Biochemist: The target is the disulfide bond formation protein of Brevibacillus choshinensis: SSQDSKIVYVFSDSCGYCQTFRPTLETVLQEYPQTSVERLDIREERDLKEALRLGAEATPTIFVVRDGTVMDKLEGDVAEAVLRSFFQKKS

The starting antibody Fv, numbered sequentially along each chain, is: VH: QVQLVQSGAEVKKPGSSVKVSCKASGGTFSGHGISWVRQAPGQGLEYLGYILISIGYTNYNEKFKGRVTITADKSTSTAYMELSSLRSEDTAVYYCARFPPFFGVDDDEKDVWGQGTMVTVSS VL: DVVMTQSPLSLPVTLGQPASISCRSSQSLQFSKGGSFLNWFQQRPGQSPRRLIYKASDRDSGVPDRFSGSGSGTDFTLKISRVEAEDVGVYYCMQNRISSLTFGQGTKLEIK

Modelled complex:
Amino acid sequence: SSQDSKIVYVFSDSCGYCQTFRPTLETVLQEYPQTSVERLDIREERDLKEALRLGAEATPTIFVVRDGTVMDKLEGDVAEAVLRSFFQKKS
Amino acid sequence: QVQLVQSGAEVKKPGSSVKVSCKASGGTFSGHGISWVRQAPGQGLEYLGYILISIGYTNYNEKFKGRVTITADKSTSTAYMELSSLRSEDTAVYYCARFPPFFGVDDDEKDVWGQGTMVTVSS
Amino acid sequence: DVVMTQSPLSLPVTLGQPASISCRSSQSLQFSKGGSFLNWFQQRPGQSPRRLIYKASDRDSGVPDRFSGSGSGTDFTLKISRVEAEDVGVYYCMQNRISSLTFGQGTKLEIK
């Protein structure tokens, strides 16, 4: 079910694409209040290790993870419509 | 400000190995790492690999995977590049550099390059 | 691997005149909203390289505004609006979209 999946958001506040993406992400997340989001700041060693384990290659990156397995990945500061479509597929 | 100081020039025989050091001072490597790039005489730049010193994560150019080993000593802020089974075409200046890897953390940070280490491979 | 192709490889320029260097990648370097993982480096004679441009068009601090970068996707350009004697050297594009970083062949700029 959708409740068994989580969203993992890989970012850095020092990343210009992430700064541009933040309002887009916040806007779309308001439409999915039931969605659990884990945030990985790659400036922190622990978060960087986890991001690399999940297969992150750029920031920002969003993963859909189910039972520890990456089910889907979205890279970049994508437009709201693209992000909404991604979240709709998850649910 | 970050500075990168490399070990001195080396003359090596074919079939041997070389290990070049790169010591960082004046900063931290959190979220960044050390890349290794070489330049044969009169030629362009060629990427060898990089290491994120804080966590030991490495990435290698596949061309050199199996011959290049990149390591770090976190306590001394020093990275090392070892190239084995040397051939004459490995004669080059070897640079270490700090610039953003494919993870664009702090893309606007200034790159820093070591002074280069000449490695000459001759019989 | 992403192949980076520069042209021209040799660029003699009259002092004070403009210069333009092309770089083409074998794959798109686009990162969504118009950013590109494309960098330009300068290597003056006898010196280590230094970065001039990142994200295809953003100048590093301390880089004169006569240097500008443009392009997106697979086609990129570095321009020098008015070449000065200190601009002599070799210019490289480099992609950092894919973790195995690759450089173009280099363009040697010289004063004729």

Structural biologist: All the structures and outcomes we discuss are computed predictions, unverified by measurement.

Biochemist: In the first round, does VL F31N enhance binding?

Structural biologist: No, it sharply reduces predicted binding. VL Phe31, in CDR-L1, rests against target Tyr17, Ala58, Thr59, Pro60, Glu75 and Gly76. With asparagine there, no reliable binding arrangement emerges. A small polar amide probably cannot replace the ring's broad surface, so phenylalanine stays.

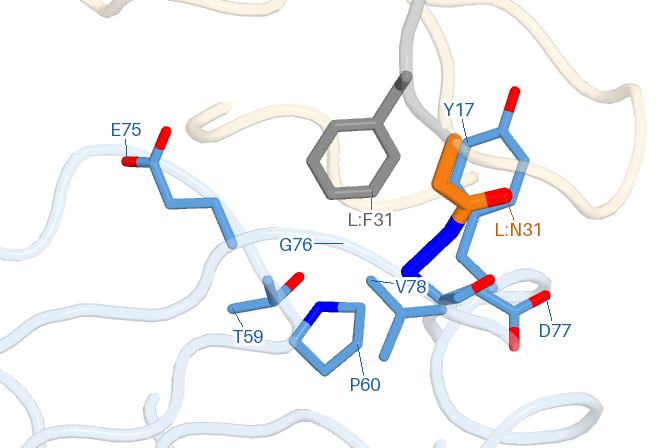
VL F31N, with the old side chain gray, the new one orange, and target residues including Tyr17, Thr59 and Glu75 blue. Dashes in these pictures mark polar contacts in a single prediction; the text counts only contacts that most of the models share.

Biochemist: Is VH F103P an upgrade?

Structural biologist: Yes, a predicted upgrade, and it becomes the running best. This CDR-H3 phenylalanine touches target Ile42, Leu52, Ala56, Glu57 and Ala58. Proline keeps only the Ala58 contact but adds a backbone-to-backbone hydrogen bond with target Thr59. Its ring restricts the main chain, which may hold the loop in a shape suited to that pairing.

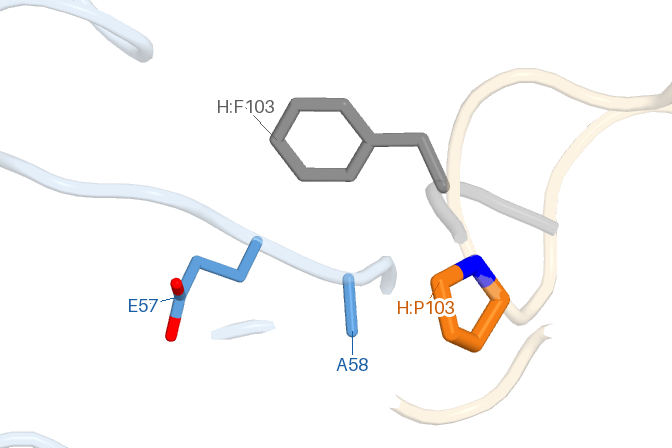
VH F103P near target Glu57 and Ala58, with the old binder overlaid on the new pose.

Biochemist: If we introduce VH G104V + VH V105Y + VL K33R, should we expect improvement?

Structural biologist: No, expect a slight decline. VH Val104 hydrogen-bonds to target Thr59, which glycine only grazes. VH Tyr105 keeps valine's contact with target Ile42 and adds backbone bonds to Ser14 and Cys15, while VL Arg33 engages target Asp77 more than lysine does. However, VH Pro103 loses its hold on target Ala58 and Thr59, which may outweigh those gains.

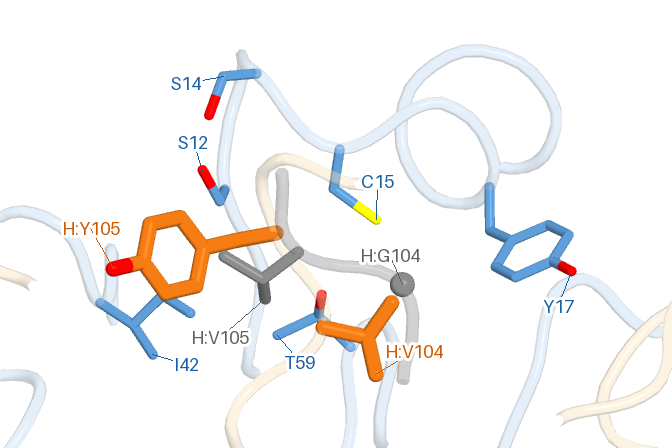
VH G104V + VH V105Y beside target Ser14, Cys15, Ile42 and Thr59.

Biochemist: Does VH P103V + VL K33G + VL F37Y make the binder stickier?

Structural biologist: No, it is predicted to be less sticky. VH Val103 retains proline's contacts and adds a backbone bond with target Glu57, and VL Gly33 gains one with target Glu75. VL residue 37 trades packing against target Tyr17 for a hydrogen bond to Glu75, and VL Phe31 also leaves that tyrosine. The lost aromatic packing may be the cost.

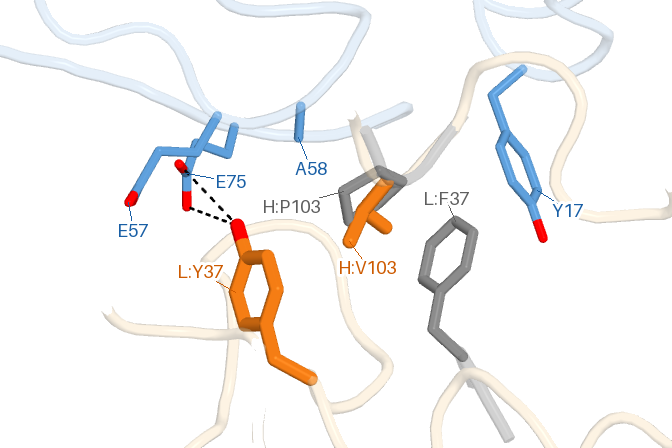
VH P103V + VL F37Y with target Tyr17, Glu57, Ala58 and Glu75.

Biochemist: Is it correct to say that VH L52M + VH G104T + VH D106S outperforms the running best?

Structural biologist: No, it is predicted to underperform. From previously marginal positions, VH Met52 reaches target Leu48 and Leu52, and VH Thr104 bonds to the backbone of target Glu57. VH Ser106 exchanges aspartate's hydrogen bond to target Ser14 for contacts with Gly16 and Tyr17. VH Tyr57 also loses target Leu52, and no single mutation can be blamed.

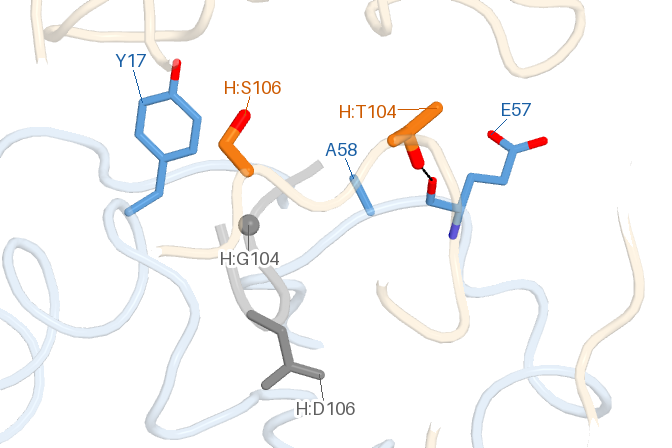
VH G104T + VH D106S near target Tyr17, Glu57 and Ala58, with the old binder overlaid on the new pose.

Biochemist: If we make VH S30D + VH V105N + VL F31W, do we lose affinity?

Structural biologist: Yes, predicted affinity falls steeply, and the binder cannot be placed with confidence. VH Ser30 has no stable contact to lose, but VH Val105 lies against target Ile42 and Thr59. Polar asparagine may suit that spot poorly, or tryptophan may be too large for the niche of VL Phe31.

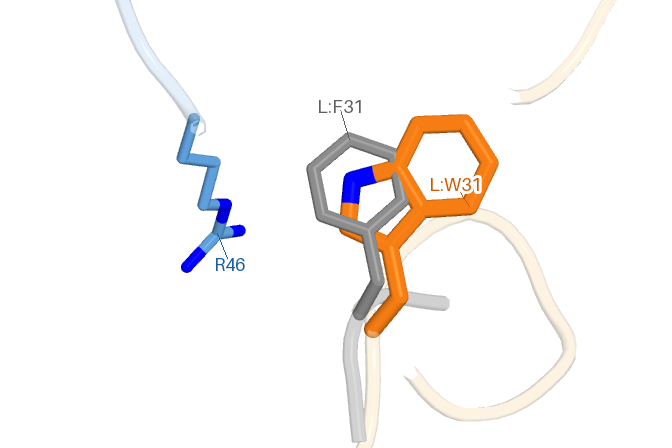
VL F31W and target Arg46, with the old binder overlaid on the new pose.

Biochemist: Does VH V105A + VL K33N + VL F37Y enhance binding?

Structural biologist: No, it slightly reduces predicted binding. VH Ala105 only brushes target Ile42 and Thr59, where valine packs. VL Asn33 gains a hydrogen bond to target Asp77, and the ring at VL 37 stays against target Tyr17. The binder shifts, though, and VH Pro103 loses its backbone bond with target Thr59, a possible reason for the decline.

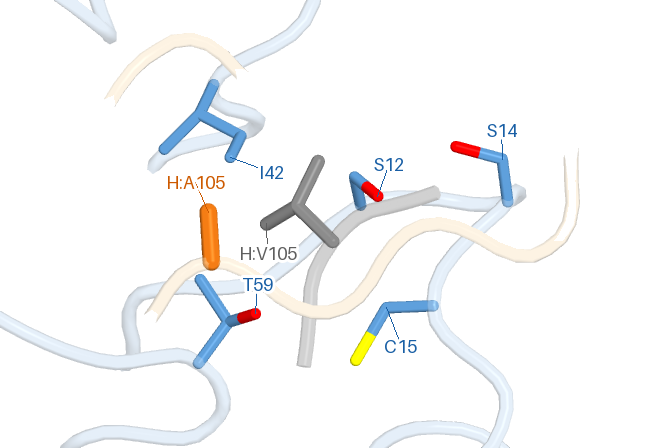
VH V105A among target Ser14, Cys15, Ile42 and Thr59.

Biochemist: Is VH P103S + VL F31S + VL S32R an upgrade?

Structural biologist: No, a large predicted downgrade, with no dependable complex to inspect. The mutations remove the constraint of VH Pro103, the ring of VL Phe31 and the VL Ser32 hydroxyl that bonds to target Asp77. Given the first round, losing the ring could be enough by itself.

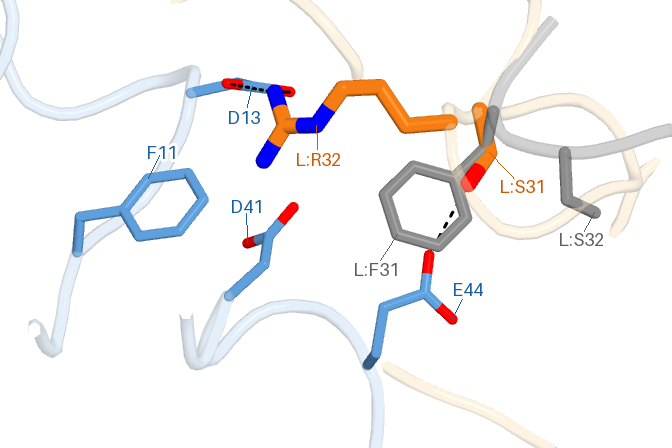
VL F31S + VL S32R and target Phe11, Asp13, Asp41 and Glu44, with the old binder overlaid on the new pose.

Biochemist: With VH Y57W + VL S32F + VL R97Y, should we expect the binder to improve?

Structural biologist: No, expect a severe decline. In the running best, VH Tyr57 meets target Leu52, VL Ser32 bonds to target Asp77, and VL Arg97 in CDR-L3 forms a salt bridge with target Glu75. The variant has no trustworthy placement, but bulky aromatics are plausibly poor substitutes for the partners of those two acids.

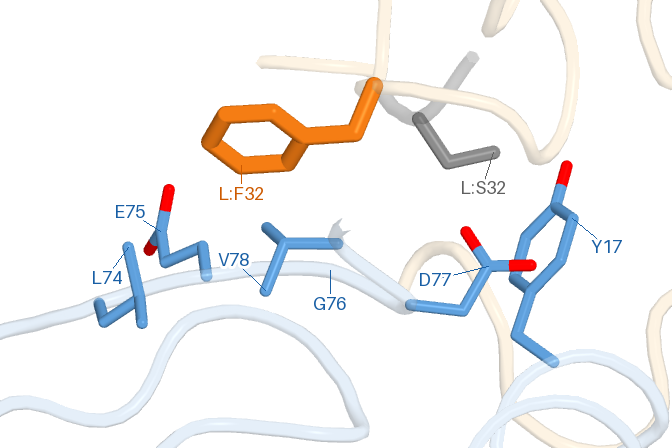
VL S32F with target Tyr17, Glu75, Gly76 and Asp77.

Biochemist: Does VH L52M alone make the binder stickier?

Structural biologist: No, it is modelled as about equally sticky, so leucine stays. This CDR-H2 leucine skims target Leu48 and Leu52, whereas methionine settles against the latter. Elsewhere, contacts are both gained and lost. Swapping one hydrophobic side chain for another seems to matter little here.

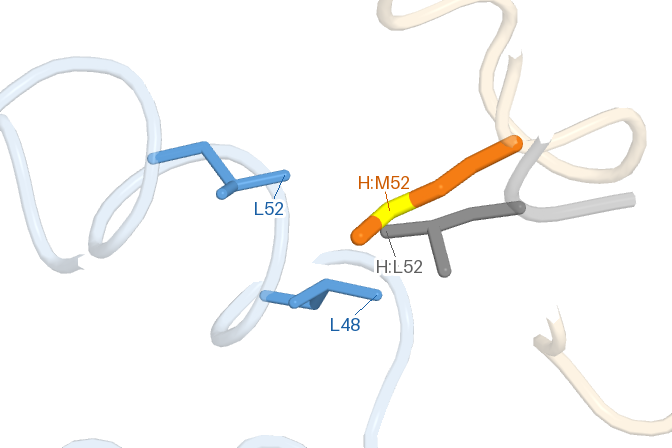
VH L52M beside target Leu48 and Leu52.

Biochemist: Is it fair to say that VH L52M + VH P103L + VH D107L outperforms the running best?

Structural biologist: No, it underperforms in the prediction. VH Met52 and VH Leu107 gain packing against target Leu48 and Ser14, respectively. VH Leu103 touches target Glu57 but lacks proline's backbone bond with Thr59, and VH Val105 loses target Ile42. The added hydrophobic contacts apparently do not make up for disturbing CDR-H3.

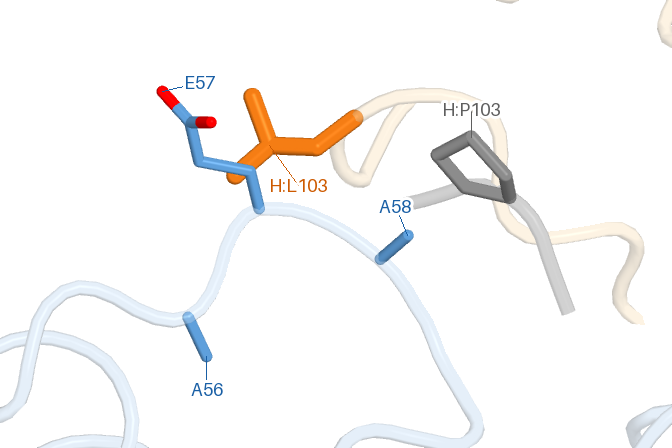
VH P103L near target Ala56, Glu57 and Ala58, with the old binder overlaid on the new pose.

Biochemist: If we make VH V105A + VH D106G + VL S32A, do we lose affinity?

Structural biologist: Yes, computed affinity falls. VH Ala105 makes only glancing contact with target Ile42 and Thr59, and VH Gly106 loses the hydrogen bond to target Ser14. VL Ala32 nestles against target Gly76, Asp77 and Val78 but lacks serine's bond to Asp77. Giving up two polar contacts probably contributes.

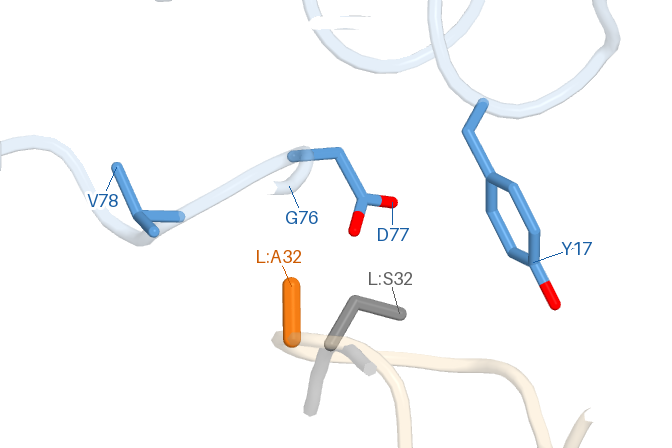
VL S32A with target Tyr17, Gly76, Asp77 and Val78.

Biochemist: Does VH G104M enhance binding?

Structural biologist: No, predicted binding is essentially unaltered, and glycine stays. Methionine turns a marginal position into a contact with target Ala58. Meanwhile, VH Pro103 loses target Ala58 and Thr59, and VH Val105 loses target Ile42. VH Phe102 picks up target Ala56 and Thr59, so gains and losses may cancel.

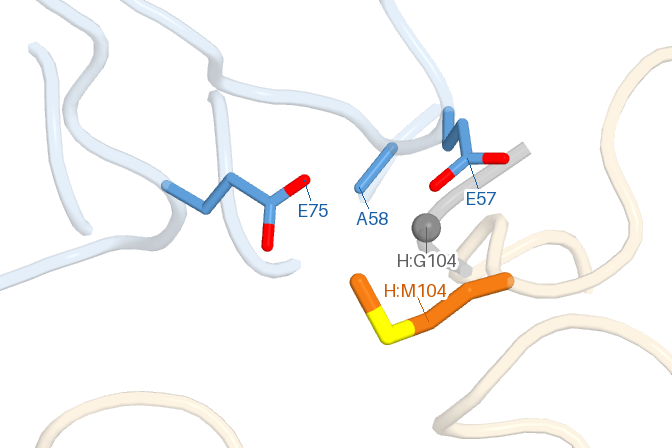
VH G104M near target Glu57, Ala58 and Glu75, with the old binder overlaid on the new pose.

Biochemist: Is VH I55V + VH V105A + VL L101F an upgrade?

Structural biologist: Yes, a slight predicted upgrade, and all three mutations join the running best. VH Val55 in CDR-H2 keeps isoleucine's contacts with target Leu48 and Lys49 but drops Glu45. VH Ala105 still touches target Ile42 and now makes a backbone hydrogen bond to Thr59. Neither residue at VL 101 contacts the target steadily. Since VH V105A also appears in two losing rounds, any benefit from it seems to depend on context.

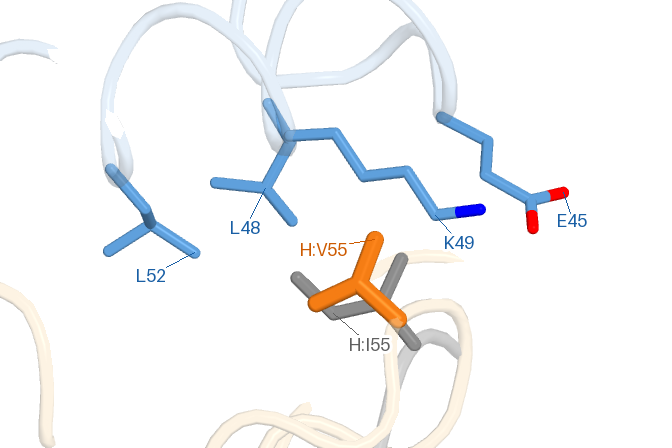
VH I55V beside target Glu45, Leu48, Lys49 and Leu52.

Biochemist: If we now introduce VL F37Y alone, should we expect improvement?

Structural biologist: No, expect a decline. VL Phe37 leans on target Tyr17, whereas its replacement leaves that ring and scarcely reaches target Ala58. VH Pro103 and VL Phe31 both lose contact with target Thr59. The added hydroxyl seems to unsettle the interface in this setting.

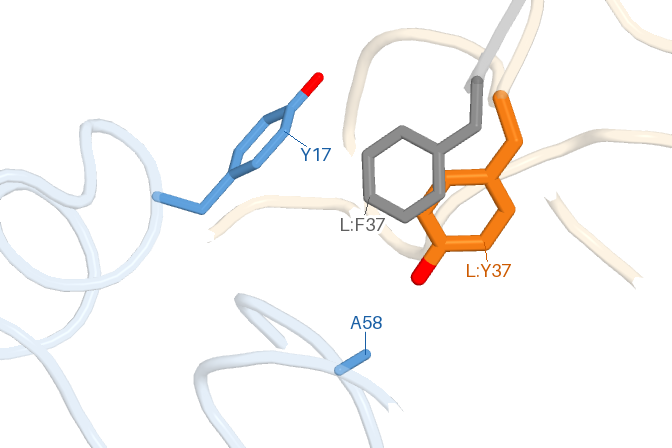
VL F37Y with target Tyr17 and Ala58.

Biochemist: Does VH A105V + VH D106G + VL I98P make the binder stickier?

Structural biologist: No, it is predicted to be far less sticky, and no convincing complex forms. In the running best, VH Ala105 and VH Asp106 bond to target Thr59 and Ser14, while VL Ile98 has no lasting contact. Valine at VH 105 is tolerated in earlier designs, so I suspect that glycine loosens CDR-H3 or proline distorts CDR-L3.

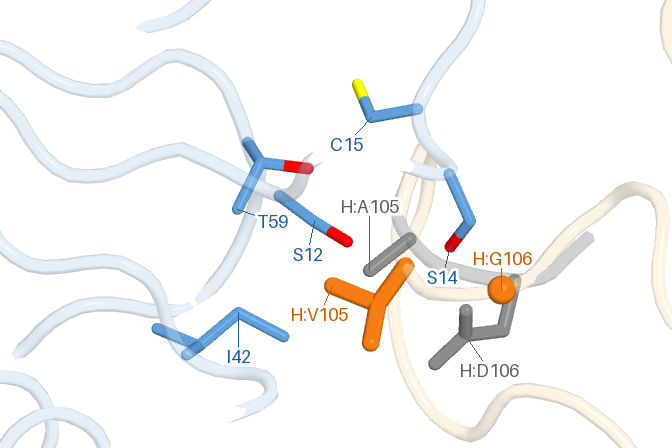
VH A105V + VH D106G with target Ser14, Cys15, Ile42 and Thr59.

Biochemist: Is it correct to say that VH S54L + VL G35D + VL F37Y outperforms the running best?

Structural biologist: Correct, it is predicted to outperform it and takes its place. VL Asp35 and VL Tyr37 both pack against and hydrogen-bond to target Tyr17, where glycine hardly reaches and phenylalanine offers only packing. VL Ser32 and VL Lys33 close in on the same ring, while VH Leu54, like serine, remains peripheral. VL Asp35 may help the new hydroxyl find a partner, though this round does not isolate its effect.

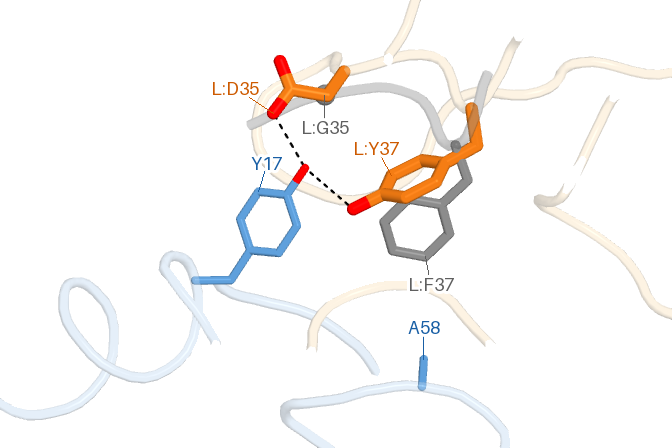
VL G35D + VL F37Y with target Tyr17 and Ala58.

Biochemist: Which design is best overall?

Structural biologist: The one carrying VH S54L + I55V + F103P + V105A and VL G35D + F37Y + L101F. It is predicted to bind far better than the start, with moderate confidence in the modelled interface.

Its sequence is: VH: QVQLVQSGAEVKKPGSSVKVSCKASGGTFSGHGISWVRQAPGQGLEYLGYILILVGYTNYNEKFKGRVTITADKSTSTAYMELSSLRSEDTAVYYCARFPPFPGADDDEKDVWGQGTMVTVSS VL: DVVMTQSPLSLPVTLGQPASISCRSSQSLQFSKGDSYLNWFQQRPGQSPRRLIYKASDRDSGVPDRFSGSGSGTDFTLKISRVEAEDVGVYYCMQNRISSFTFGQGTKLEIK

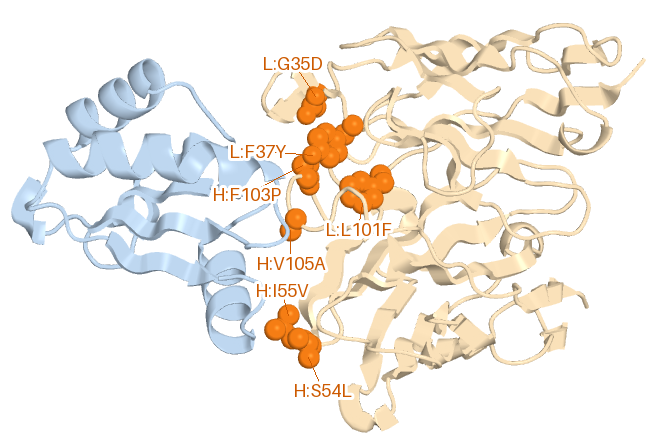
The whole final complex, with the target pale blue, the binder pale orange and side chains that differ from the start as orange spheres.

Biochemist: What does this target want from a binder?

Structural biologist: The predictions favor a CDR-L1 that surrounds target Tyr17, with phenylalanine at VL 31 and the hydrogen-bonding pair VL Asp35 and VL Tyr37. They also favor keeping polar partners for the acids nearby: VL Arg97 for target Glu75, and VL Ser32 and VL Lys33 for target Asp77.

In CDR-H3, backbone fit appears to count for more than bulk. Rigid VH Pro103 and small VH Ala105 bond to target Thr59, and VH Asp106 to target Ser14. VH Phe102 supplies packing against target Ile42, Glu57 and Ala58, while VH Leu52, Val55 and Tyr57 offer nonpolar surface to the target helix bearing Leu48 and Leu52.

The predictions argue against replacing VL Phe31 or introducing VL F37Y alone. On the evidence of combined mutations only, they also discourage bulky residues at VL 32 and the removal of VH Asp106 or VL Arg97.